# Shaping a nanobody against an ABM domain protein

A tryptophan on a helix offers a broad aromatic surface to an approaching binder. It belongs to our target, an ABM domain-containing protein from Bacteroidota, at a site that also takes in strands and loops. All structures and binding effects described here are inferred by computation, not observed in experiments.

Target sequence: MIIRIVKMGFLPDQIDAFLENFEQNKEKIRNFEGCSHLKLLRDTHQTNQFFTYSHWESEEHLNNYRNSALFKGVWANTKNKFSQRPEAWSVIEA

Starting nanobody: QVQLQESGGGLVQAGGSLRLSCTTSGFLSSDDDLSWFRQAPGEEREFVGAIDWDGEDPDYADSVKGRFTISRDNAKNTFYLQMNSLKTEDTAVYYCARFNFRATGSDAFVWGQGTQVTVSS

Predicted structure:
Amino acid sequence: MIIRIVKMGFLPDQIDAFLENFEQNKEKIRNFEGCSHLKLLRDTHQTNQFFTYSHWESEEHLNNYRNSALFKGVWANTKNKFSQRPEAWSVIEA
Amino acid sequence: QVQLQESGGGLVQAGGSLRLSCTTSGFLSSDDDLSWFRQAPGEEREFVGAIDWDGEDPDYADSVKGRFTISRDNAKNTFYLQMNSLKTEDTAVYYCARFNFRATGSDAFVWGQGTQVTVSS
Repeated sequence: MIIRIVKMGFLPDQIDAFLENFEQNKEKIRNFEGCSHLKLLRDTHQTNQFFTYSHWESEEHLNNYRNSALFKGVWANTKNKFSQRPEAWSVIEA
Repeated sequence: QVQLQESGGGLVQAGGSLRLSCTTSGFLSSDDDLSWFRQAPGEEREFVGAIDWDGEDPDYADSVKGRFTISRDNAKNTFYLQMNSLKTEDTAVYYCARFNFRATGSDAFVWGQGTQVTVSS
């Protein structure tokens, strides 16, 4: 099992649009083959900063998602709202 | 570590044109999502536009649509921002970015150091 974490920072006036985009897609992502968990988290201090936290059965399953039309659409509608460099990690429980 | 270097910034009069270049220290591939961002003094950094490897579906911020064009030359590890019909509002530091979701850690999302564009009235 791979834990995928993506940190994103948004223009303040784009946050509501980002949240709507995530809400429209979260069930599709959560039901994608190999996904077993999905959360959207928000920094308590930098309130324009968000994290997606997801579980994937394997790196291959995560890569299948990254190559999908679903991901391409979600990413296209997300990256145009950034104000900060995104960061990403693929990790396992220590 | 992939590094990005912008060039081509400078001073230009409103209505003029500039072409920015972004050169990478590593090969560009079909896994690379390439973007331009900008940051005016006292403002947040904002998206300008992006291009996929095949160049068929570029995406632009509404404020630059029809004036700016992104292109890439994978053989030269370079991508470009052609800026036409420049306005004083386009004055900013411009950053190129490479996003590669197959990579992990610091190589997944890389910014350049930025190049200044100043548009005078």

Numbering runs sequentially along each chain, with no antibody scheme. At the start, the binder's CDR3 loop sets Phe99, Phe101 and Phe109 against that tryptophan, target Trp75, while Asp33 in its CDR1 forms a salt bridge with target Lys79. Each candidate mutates the working design, the best binder so far.

1. Aspartate 33 to serine, with arginine 102 to leucine and phenylalanine 109 to asparagine in CDR3, is predicted to be severely damaging. No reliable bound arrangement emerges. Giving up both the salt bridge and a ring that rests on target Trp75 and Pro86 is a plausible cause. The starting design stays.

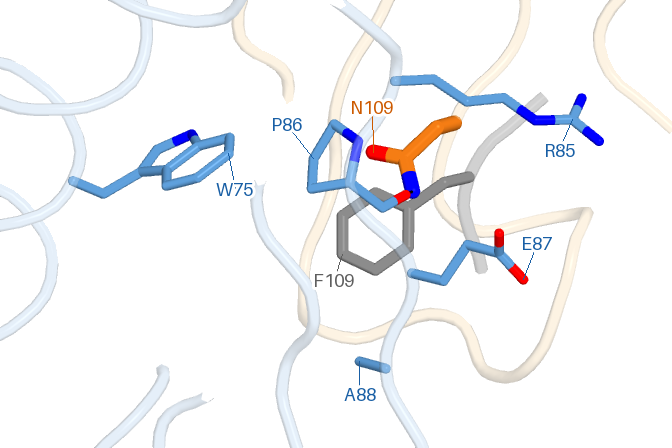
Phenylalanine 109 to asparagine, with the old side chain gray, the new one orange, and target residues including Trp75 and Pro86 blue. Throughout, dashed lines are the polar contacts of just the one model drawn; a bond that most other predictions lack is treated as absent in the text.

2. Serine 30 to arginine in CDR1, with phenylalanine 101 to proline and alanine 108 to phenylalanine in CDR3, is predicted to strengthen binding. Where alanine had no lasting contact, Phe108 reaches target Val6, Trp75, Pro86, Glu87 and Ala88, apparently filling a largely nonpolar patch. Pro101 gives up target Trp75 but adds a backbone hydrogen bond to target Arg4, and Arg30 finds no stable partner. This becomes the working design.

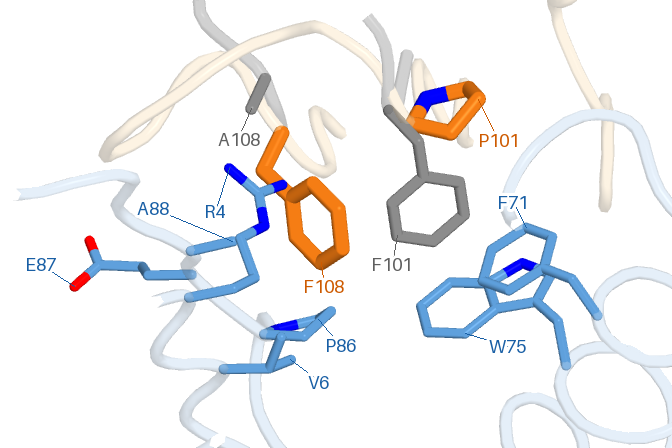
Phenylalanine 101 to proline and alanine 108 to phenylalanine, near target Arg4, Val6 and Trp75.

3. Glutamate 56 to aspartate in CDR2, with alanine 103 to leucine and phenylalanine 108 to leucine in CDR3, is predicted to weaken binding. Leu108 falls short of target Val6 and Trp75, and position 103 loses its backbone hydrogen bond to target Arg4. Position 56 has no stable contact either way. None is kept.

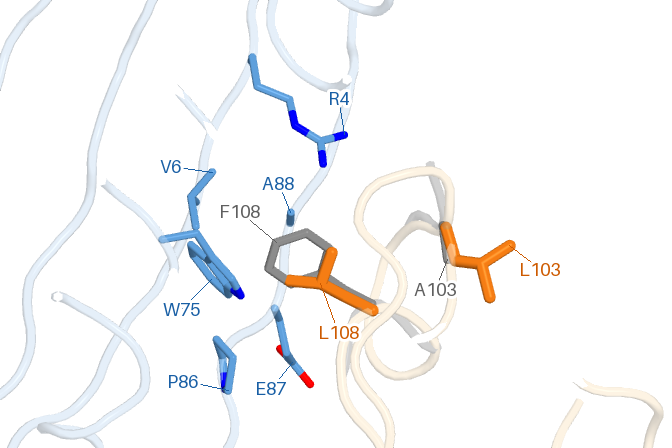
Phenylalanine 108 and alanine 103 to leucine, near target Arg4, Val6 and Trp75.

4. Proline 58 to threonine in CDR2, with threonine 104 to arginine and phenylalanine 108 to leucine in CDR3, is predicted to be damaging and is dropped. Arg104 trades a hydrogen bond to the target's Ala88 backbone for a salt bridge with target Glu59. That gain seems insufficient when Leu108 also loses target Val6, Trp75 and Pro86. Position 58 remains unengaged.

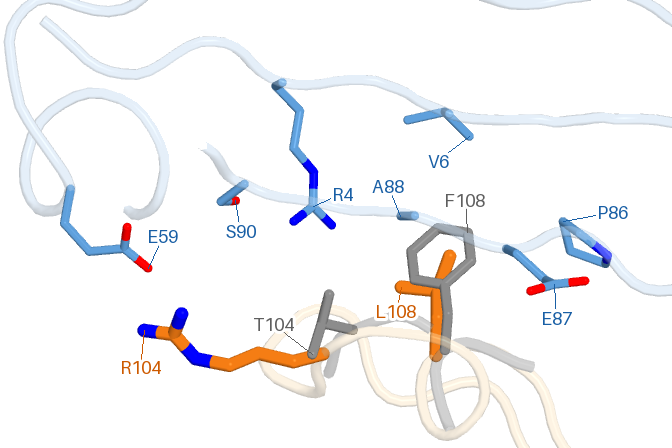
Phenylalanine 108 to leucine and threonine 104 to arginine, near target Val6, Glu59 and Ala88.

5. Combining threonine 104 to glutamine, phenylalanine 108 to histidine and phenylalanine 109 to tryptophan is predicted to weaken binding greatly. The complex is too uncertain to show new contacts, though a polar histidine may suit Phe108's nonpolar surroundings poorly. The working design stands.

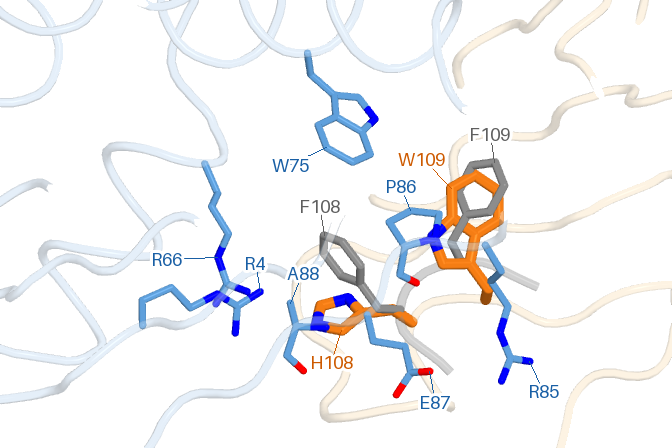
Phenylalanine 108 to histidine and phenylalanine 109 to tryptophan, near target Trp75 and Pro86.

6. Proline 101 to glutamate, threonine 104 to valine and glycine 105 to histidine, all in CDR3, are predicted to be damaging and are discarded. Glu101 preserves proline's contacts, and His105 adds one with target Trp89. Valine, however, lacks the hydroxyl to bond with target Ala88, and binder Asp33 and Phe47 no longer press against target Lys79. Either loss could contribute.

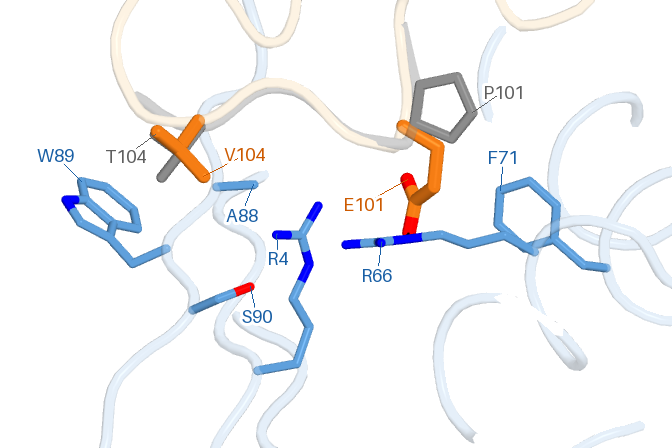
Proline 101 to glutamate and threonine 104 to valine, near target Arg4, Arg66 and Ala88.

7. Phenylalanine 108 to alanine, alone, is predicted to be severely damaging. The position loses its hold on the target and the binder shifts, shedding packing against target Leu11 and Lys79. This reversal suggests that the ring supplies much of the gain in candidate 2, and Phe108 stays.

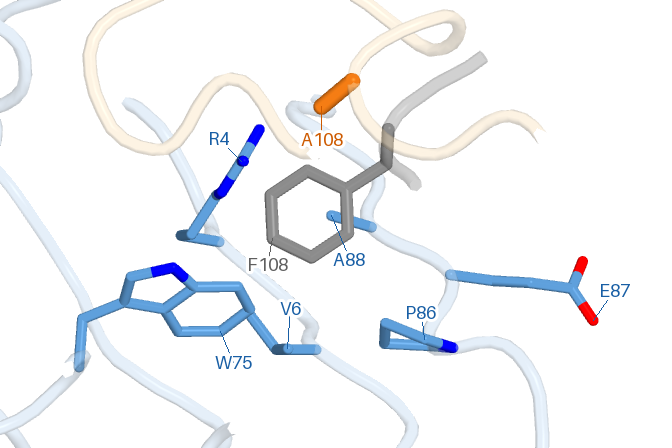
Phenylalanine 108 to alanine, near target Val6, Trp75 and Pro86.

8. Phenylalanine 99 to tyrosine, threonine 104 to isoleucine and serine 106 to threonine, all in CDR3, are predicted to weaken binding sharply. Tyr99 still lies against target Phe71 and Trp75, Thr106 only grazes target Arg85, and Ile104 loses the hydrogen bond to target Ala88. The contacts do not fully explain so large a drop. Nothing carries forward.

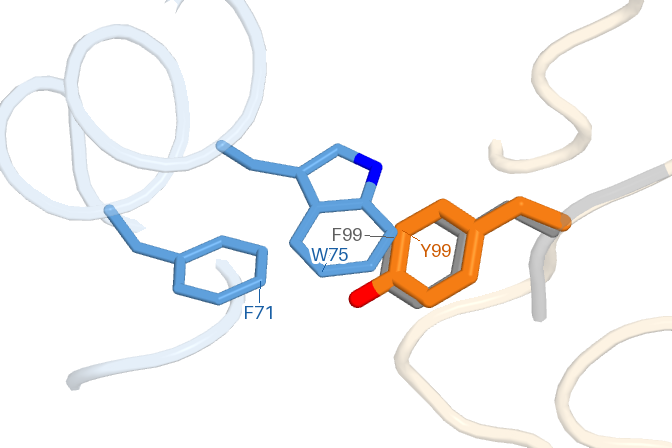
Phenylalanine 99 to tyrosine, near target Phe71 and Trp75.

9. Arginine 102 to tyrosine is predicted to be advantageous. Tyrosine retains the hydrogen bond to target Asn67 and adds packing against target Asn63 and Arg66, while binder Trp53 picks up target Lys72. A neutral ring probably sits more comfortably beside the target's arginine than another positive charge does. Tyr102 joins the working design.

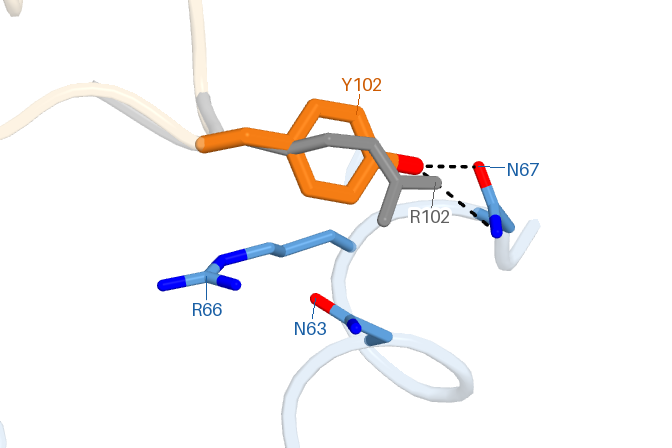
Arginine 102 to tyrosine, near target Asn63, Arg66 and Asn67.

10. Aspartate 33 to glutamate, tyrosine 102 to phenylalanine and phenylalanine 108 to isoleucine are predicted to be highly damaging and are set aside. Glu33 keeps the salt bridge to target Lys79 and adds a hydrogen bond to target Trp75. These seem unable to offset Ile108 losing target Val6, Trp75 and Pro86, and Phe102 losing the bond to target Asn67.

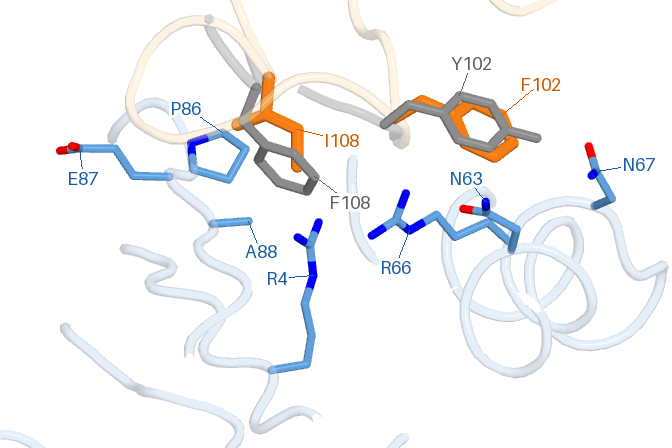
Phenylalanine 108 to isoleucine and tyrosine 102 to phenylalanine, near target Asn67 and Pro86.

11. Phenylalanine 108 to alanine, now with Tyr102 present, is predicted to weaken binding drastically. The nanobody cannot be placed with confidence, so the tyrosine apparently cannot compensate for the missing ring. The working design is unchanged.

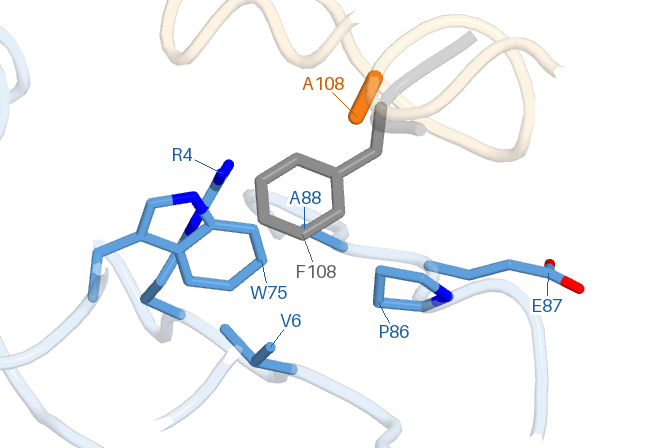
Phenylalanine 108 to alanine, near target Val6, Trp75 and Ala88.

12. Tryptophan 53 to glutamate in CDR2, threonine 104 to tryptophan and serine 106 to glutamate are predicted to be damaging. Position 53 lets go of target Phe71, Lys72 and Trp75, and position 104 loses its hydrogen bond. Glu106 forms a salt bridge with target Arg85, but nearby target Glu87 may repel it. All three are dropped.

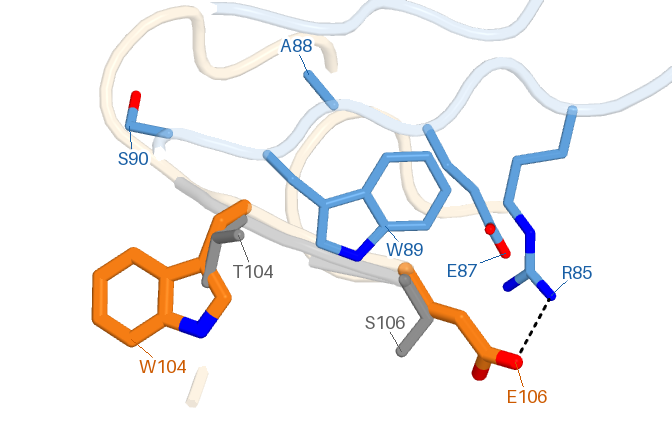
Serine 106 to glutamate and threonine 104 to tryptophan, near target Arg85, Glu87 and Ala88.

13. Aspartate 59 to glutamine in CDR2, phenylalanine 99 to valine and phenylalanine 109 to tryptophan are predicted to weaken binding and are not kept. Trp109 extends to target Lys79 and Phe82, while position 59 still only skims the surface. The cost may lie elsewhere: binder Val99 and Pro101 both lose target Phe71, and the proline's backbone bond to target Arg4 disappears.

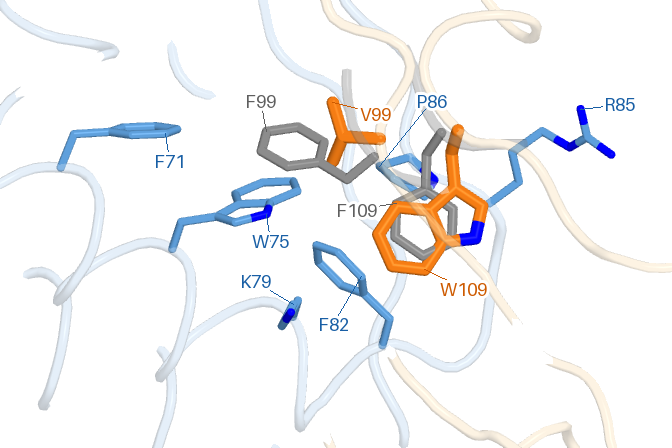
Phenylalanine 109 to tryptophan and phenylalanine 99 to valine, near target Phe71, Trp75 and Phe82.

14. Aspartate 33 to leucine, alanine 50 to tryptophan in CDR2 and phenylalanine 99 to tyrosine are predicted to be severely damaging. No dependable complex results. Leucine cannot form the salt bridge with target Lys79, and tryptophan might crowd that same lysine. The working design holds.

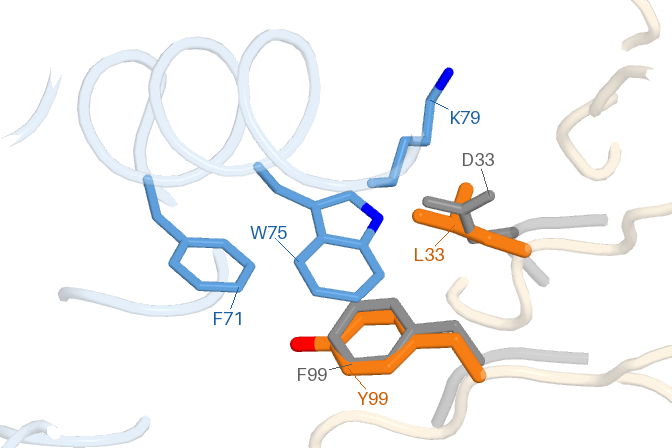
Phenylalanine 99 to tyrosine and aspartate 33 to leucine, near target Phe71, Trp75 and Lys79.

15. Aspartate 31 to asparagine in CDR1, serine 106 to lysine and phenylalanine 109 to methionine are predicted to strengthen binding. Lys106 lies against target Arg85, which serine hardly reached, and Asn31 brushes target Asn67. Met109 keeps target Pro86 while exchanging target Trp75 and Arg85 for Phe82. Long, flexible side chains may follow this target loop better, though no single mutation can be credited. All three enter the working design.

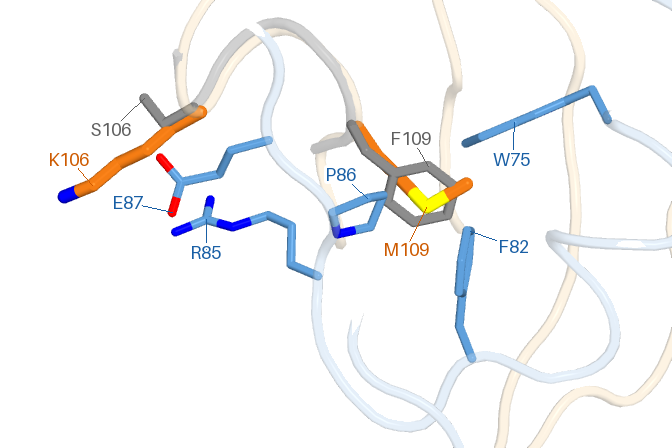
Phenylalanine 109 to methionine and serine 106 to lysine, near target Phe82, Arg85 and Pro86.

16. Tyrosine 102 to phenylalanine, lysine 106 to arginine and phenylalanine 108 to leucine are predicted to be damaging and are discarded. The hydrogen bond to target Asn67 goes, as does position 108's reach to target Val6 and Trp75. Arg106 gains a backbone hydrogen bond to target Arg85 but brings two positive charges close together, a possible further cost.

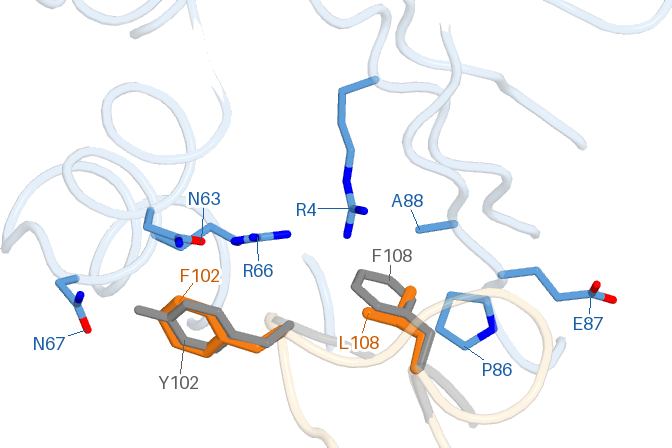
Phenylalanine 108 to leucine and tyrosine 102 to phenylalanine, near target Asn67 and Pro86.

17. Phenylalanine 108 to leucine, by itself, is predicted to weaken binding. Leucine holds target Pro86, Glu87 and Ala88 but misses target Val6 and Trp75. Being hydrophobic seems insufficient without the ring's reach, so phenylalanine remains.

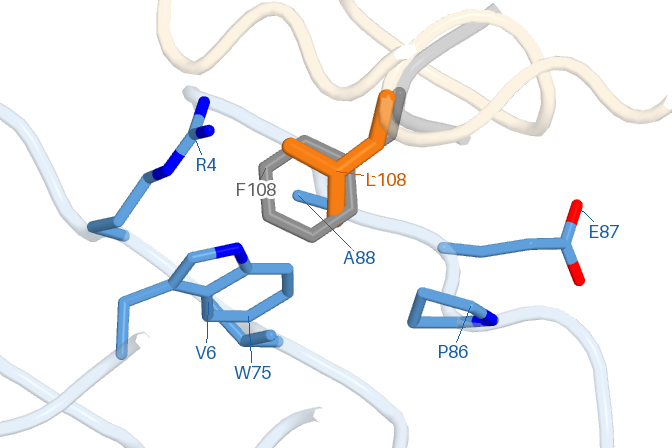
Phenylalanine 108 to leucine, near target Val6, Trp75 and Pro86.

The best design overall is candidate 15, which also carries the mutations of candidates 2 and 9. It is predicted to bind far better than the start, with moderate confidence in the modelled interface.

Final nanobody: QVQLQESGGGLVQAGGSLRLSCTTSGFLSRNDDLSWFRQAPGEEREFVGAIDWDGEDPDYADSVKGRFTISRDNAKNTFYLQMNSLKTEDTAVYYCARFNPYATGKDFMVWGQGTQVTVSS

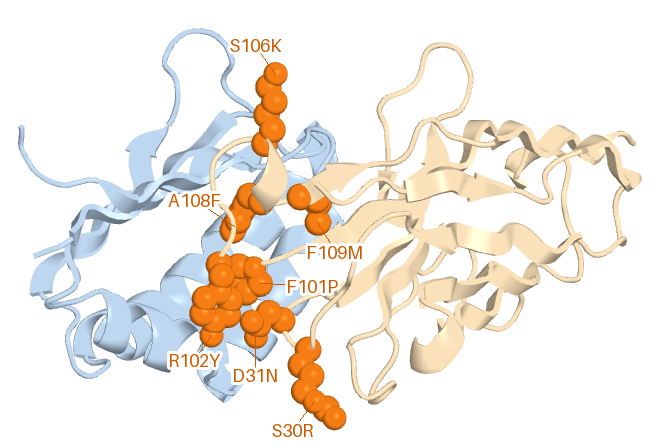
The final complex, with the target pale blue, the binder pale orange and side chains that differ from the start as orange spheres.

Above all, the predictions favor phenylalanine at binder position 108, spanning target Val6, Trp75 and Pro86 through Ala88. They also favor tyrosine at 102, with a ring for packing and a hydroxyl for hydrogen bonding near target Asn67. Single mutations support both choices.

Less certainly, because the evidence comes from combined mutations, they favor a binder with aspartate at 33 for target Lys79, phenylalanine at 99 and proline at 101 against target Phe71, and threonine at 104 for the target's Ala88 backbone. Flexible lysine at 106 and methionine at 109 appear to suit the target loop from Phe82 to Pro86. Avoid shrinking position 108, and be wary of removing the hydroxyls at 102 and 104 or crowding like charges against target Arg85 and Glu87.